# Tuning a minibinder against a Petrosaviidae UDP-glycosyltransferase domain-containing protein

Target: MVVNTFYELEREYCELFGGVDCKKAWFIGPLDLFSKGGDHDHVHKGKAERGGGESAAVVENRERCMGWLERKKVGSVIFVCFGSWCCFEDEQLREMALGLEASGMEFLWVVRGDHGEHLKTEWMSEGWEERVKGKGLVVRGWAPQAAILAHEAVGVFMTHCGWNSLLEGLGSGKPMLTWPLVFEQFINERLVVEVLKVGVRVWDGFRSTFEKEKVVVPAEAIERAVRKFMEGSGEGEEMRKRAAEWAEIAGAAVAEGGSSHKDLNSLIDELFMVREKTKDESHRR

Starting binder: SEEERKEKFIKKVIALKFVMQAIAKENGLNDDEIDFILTNVMFAAIGFAKENPDVKNSPELVAEAMKYLYSVFLELYEEVKEKKSS

Nothing here is measured: every structure and every effect on binding is a model's prediction.

## p.Met42Ser

Problem: With p.Met42Ser in binder helix 2, is predicted binding tightened or loosened?

Solution: Tightened, by the look of it. Met42 rests against the target's Trp163 and Glu184. Serine gives up Glu184 but stays against Trp163 and hydrogen-bonds to it, which may explain the gain, although the binder also repositions. This mutant becomes the template, the best design so far and the base for further swaps.

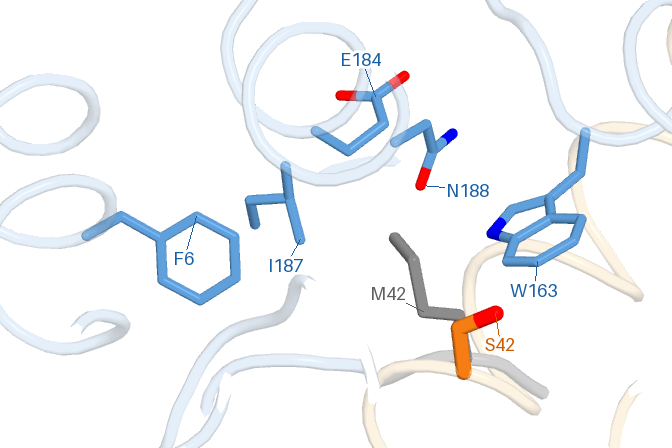
p.Met42Ser near target Trp163 and Glu184, with the old side chain gray, the new one orange and target residues blue. The close-ups each come from a single predicted structure, whose polar contacts are dashed; the text follows the consensus of the predictions, so the two can differ.

## p.Asp31Leu

Problem: Would the p.Asp31Leu mutant, altered in helix 2, outcompete the template?

Solution: No, it is predicted to lose badly. Asp31 hydrogen-bonds to target Asn164, close to the like-charged Glu168, whereas leucine only grazes them. The hydrogen bond seems worth more than relief from repulsion. Asp31 stays.

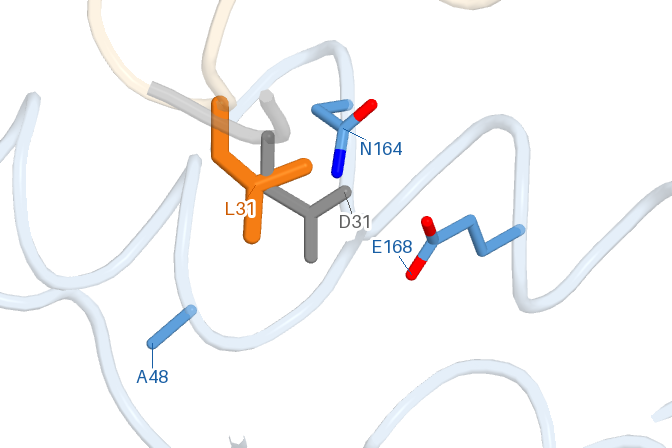
p.Asp31Leu beside target Asn164 and Glu168.

## p.Ala49Val

Problem: Does the p.Ala49Val mutant lose affinity for the target?

Solution: No, it gains predicted affinity. Ala49, in helix 2, has no lasting target contact, while valine reaches the target's Tyr7. Binder Ile46 also settles against target Glu10. A little more nonpolar bulk probably extends the packing here, and the swap joins the template.

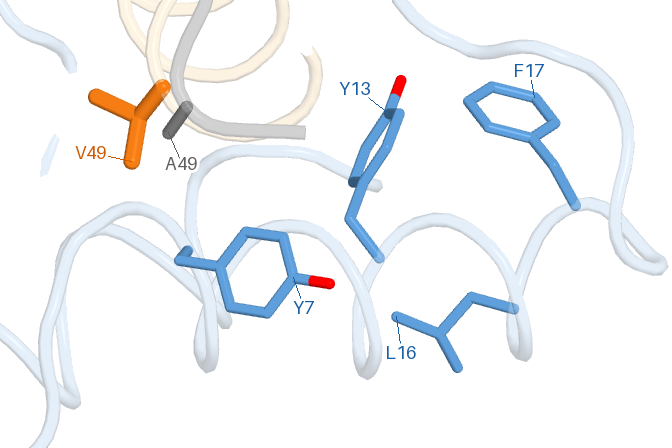
p.Ala49Val with target Tyr7, Tyr13, Leu16 and Phe17.

## p.Ile34Arg and p.Phe36Tyr

Problem: With p.Ile34Arg and p.Phe36Tyr in helix 2, is modelled binding tightened or loosened?

Solution: Loosened, it appears. Arg34 keeps isoleucine's contact with target Asn164, adding a hydrogen bond to it and a salt bridge to Glu168. Tyr36, however, loses phenylalanine's hold on target Pro30 and Phe34. Lost packing may outweigh the polar gains, but neither swap is tested alone. Both are dropped.

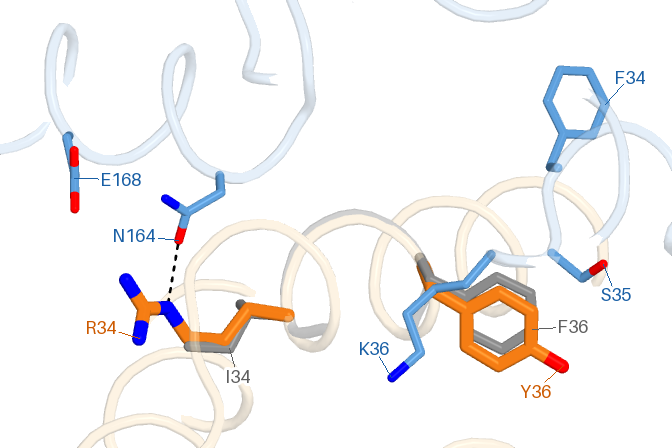
p.Ile34Arg and p.Phe36Tyr near target Phe34, Asn164 and Glu168, with the old binder laid onto the new pose.

## p.Phe18Lys

Problem: Would the p.Phe18Lys mutant beat the template to the target?

Solution: No, it is expected to fall far behind. Phe18, in helix 1, nestles among target Leu167, Leu170, Gly171 and Ala250. The lysine mutant cannot be placed reliably, so its contacts are unknown, but this nonpolar patch probably resists a polar, charged tip. Phe18 stays.

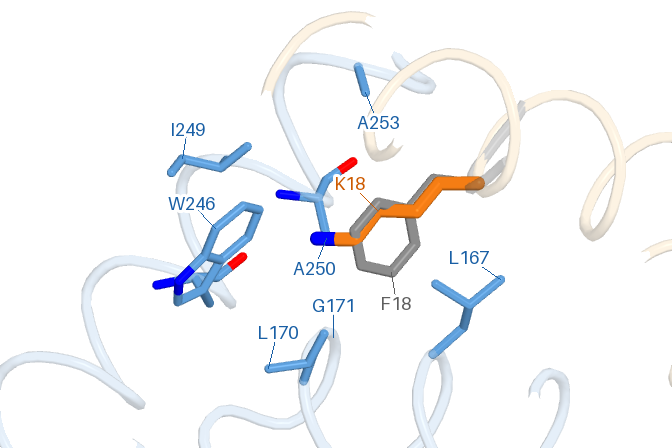
p.Phe18Lys laid onto the earlier design's pose, among target Leu167, Leu170, Gly171 and Ala250.

## p.Lys67Tyr

Problem: Does p.Lys67Tyr, in helix 3, cost the binder affinity?

Solution: Yes, predicted affinity is lost. Lys67 has no stable partner, while tyrosine meets target Leu271. The binder moves, gaining contacts elsewhere but pulling its Ile46 and Val49 off target Glu10 and Tyr7. That trade may be unfavorable, and the template stands.

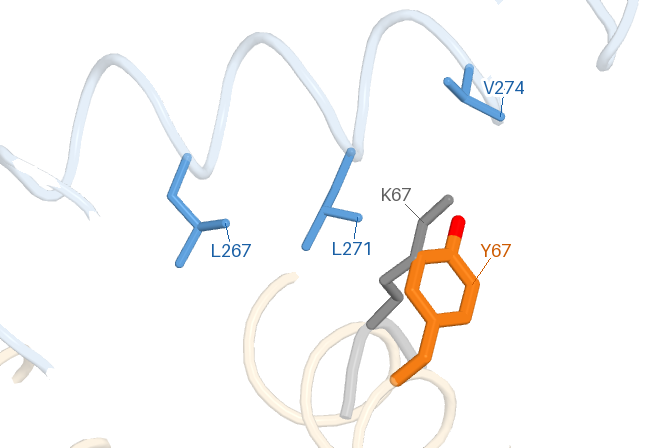
p.Lys67Tyr near target Leu267, Leu271 and Val274.

## p.Lys17Met and p.Tyr70Leu

Problem: With p.Lys17Met in helix 1 and p.Tyr70Leu in helix 3, does binding tighten or loosen?

Solution: It tightens, according to the prediction. Lys17 lies against target Trp163 and Leu167; methionine keeps only Trp163. Tyr70 touches target Leu264 and Ile268, whereas leucine meets Leu264, Leu267 and Leu271. Less polar side chains plausibly suit both greasy surfaces, though the credit cannot be divided. Both swaps enter the template.

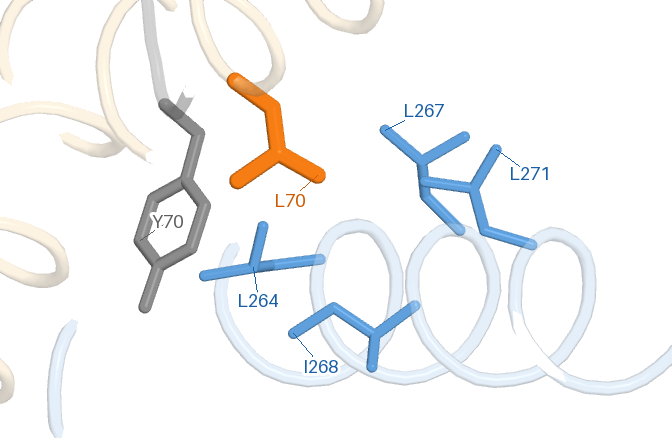
p.Tyr70Leu among target Leu264, Leu267, Ile268 and Leu271.

## p.Ile34Asp

Problem: Would the p.Ile34Asp mutant outcompete the template?

Solution: No, it is predicted to lose by a wide margin. Ile34, in helix 2, leans on target Asn164, and with aspartate no trustworthy arrangement emerges. The swap may sacrifice packing while adding negative charge near the binder's Asp31 and Asp35 and the target's Glu168. Ile34 stays.

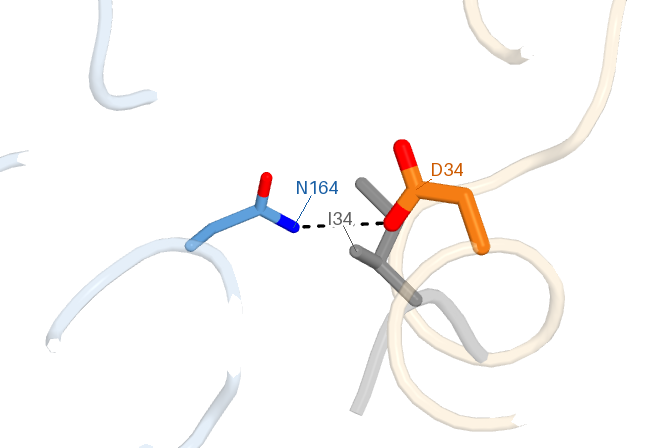
p.Ile34Asp beside target Asn164.

## p.Lys11Tyr and p.Leu16Ala

Problem: Does a mutant with p.Lys11Tyr and p.Leu16Ala, both in helix 1, lose affinity?

Solution: No, computed affinity is about preserved. Tyr11 covers target Trp246 and Ile249, as lysine does. In the shifted complex, Ala16 touches target Leu267, whereas leucine has no regular partner. The pair brings no clear benefit and is left behind.

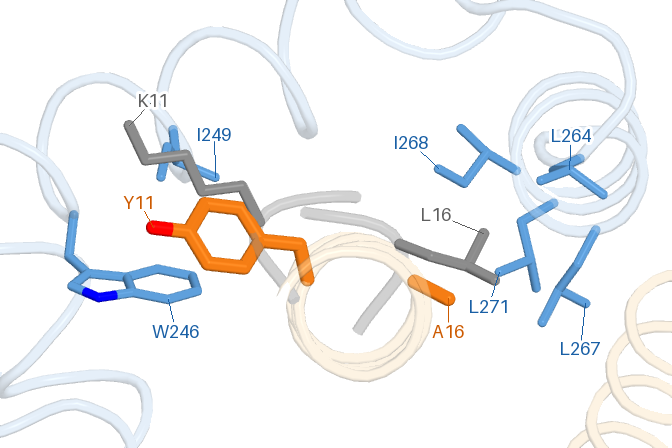
p.Lys11Tyr and p.Leu16Ala with target Trp246, Ile249 and Leu267.

## p.Leu38Trp

Problem: With p.Leu38Trp in helix 2, is predicted binding tightened or loosened?

Solution: Greatly loosened, by the look of it. Leu38 sits against target Trp163, and tryptophan reaches Leu167 as well. But binder Ile14 parts from target Leu196, and binder Ile34 from target Asn164. The bulky ring probably wedges the surfaces out of register. Leu38 stays.

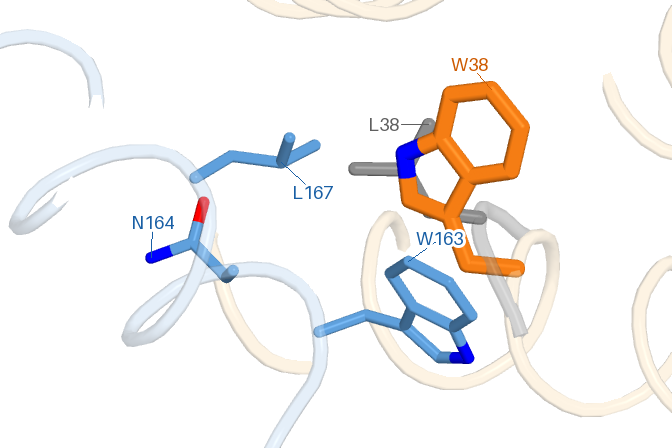
p.Leu38Trp beside target Trp163, Asn164 and Leu167.

## p.Ile14Met

Problem: Would the p.Ile14Met mutant displace the template from the target?

Solution: Plausibly not; they are modelled as evenly matched. Ile14, in helix 1, contacts target Leu196 and Trp246. Methionine trades Leu196 for Trp163, apparently a fair exchange of nonpolar contacts, and the template is unchanged.

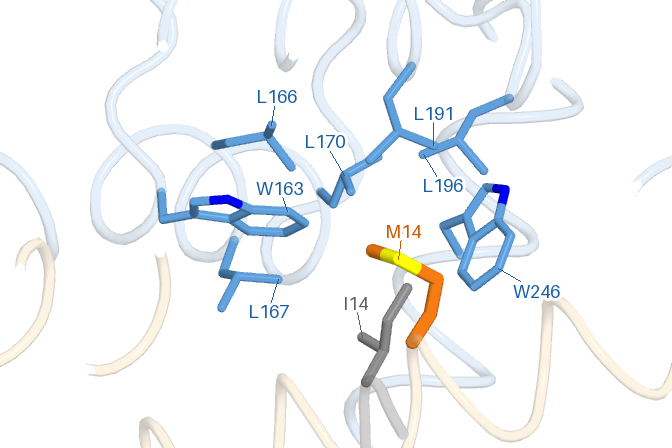
p.Ile14Met among target Trp163, Leu196 and Trp246.

## p.Phe18Tyr

Problem: Does the p.Phe18Tyr mutant lose affinity for the target?

Solution: Yes, predicted affinity falls sharply. The helix 1 ring still meets target Leu167, Gly171 and Ala250, but leaves Leu170 for Val254. A new salt bridge from binder Glu78 to target Arg275 does not rescue it. As with lysine, the patch seems to reject a polar group. Phe18 is retained.

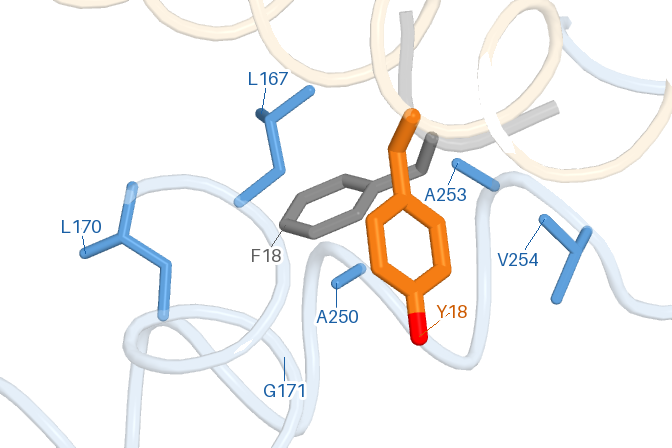
p.Phe18Tyr among target Leu167, Leu170, Ala250 and Val254.

## p.Ile14Leu

Problem: With p.Ile14Leu in helix 1, is computed binding tightened or loosened?

Solution: Seemingly neither. Leucine keeps isoleucine's contacts with target Leu196 and Trp246 and adds Trp163, to no evident advantage. The position appears tolerant of similarly sized nonpolar side chains. The template keeps Ile14.

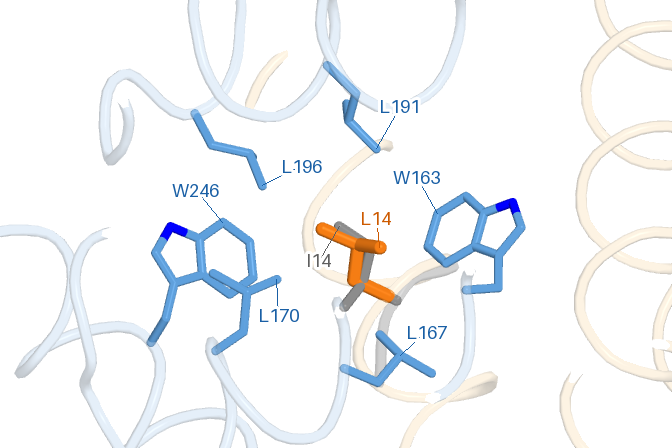
p.Ile14Leu with target Trp163, Leu196 and Trp246.

## p.Ile14Leu and p.Gly47Ile

Problem: Would a mutant combining p.Ile14Leu with p.Gly47Ile outcompete the template?

Solution: Probably not; the prediction puts them about level. Leu14 again adds target Trp163. In helix 2, Ile47 reaches target Cys22 and Lys23, where glycine makes no lasting contact. Since p.Ile14Leu alone is neutral, Ile47 seems to add little, for reasons the contacts do not reveal. Neither swap is kept.

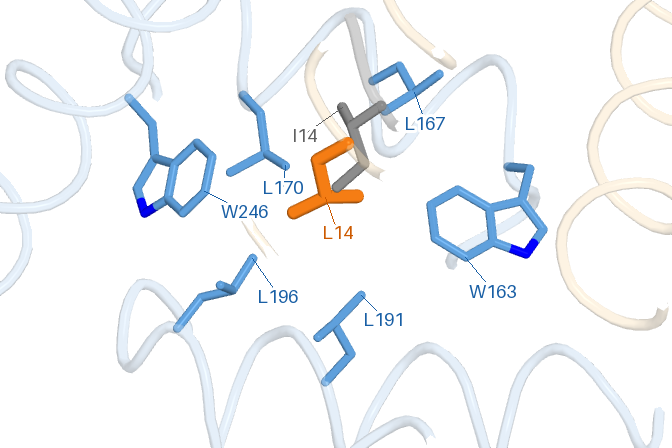
p.Ile14Leu in the double mutant, near target Trp163, Leu196 and Trp246.

## What this target wants from a binder

The best design carries p.Lys17Met, p.Met42Ser, p.Ala49Val and p.Tyr70Leu, and is predicted to bind far better than the start.

Final binder: SEEERKEKFIKKVIALMFVMQAIAKENGLNDDEIDFILTNVSFAAIGFVKENPDVKNSPELVAEAMKYLLSVFLELYEEVKEKKSS

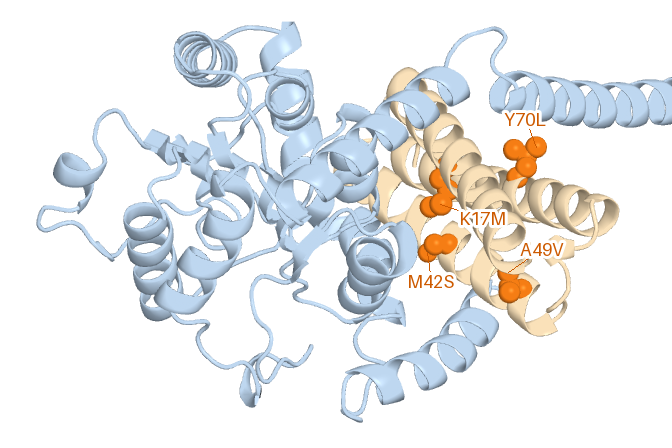
The final complex, with the target pale blue, the binder pale orange and side chains that differ from the start as orange spheres.

The predictions favor a binder centered on the target's Trp163 to Gly171 stretch. Binder position 18 needs phenylalanine's nonpolar ring. The binder's Met17, Leu38 and small, hydrogen-bonding Ser42 surround target Trp163. Binder Gln21, Asp31 and Asp35 hydrogen-bond to target Asn164, with nonpolar Ile34 packed alongside.

Further out, the predictions favor binder Leu70 against the target's leucines, at least together with Met17. They also favor Val49, although its contact with target Tyr7 does not persist in the final model. Binder position 14 accepts isoleucine, leucine or methionine.

They disfavor polar groups at binder position 18, leucine at 31, aspartate at 34, tryptophan at 38, tyrosine at 67, and Arg34 paired with Tyr36. Extra contacts alone do not promise tighter predicted binding, especially when they displace existing ones.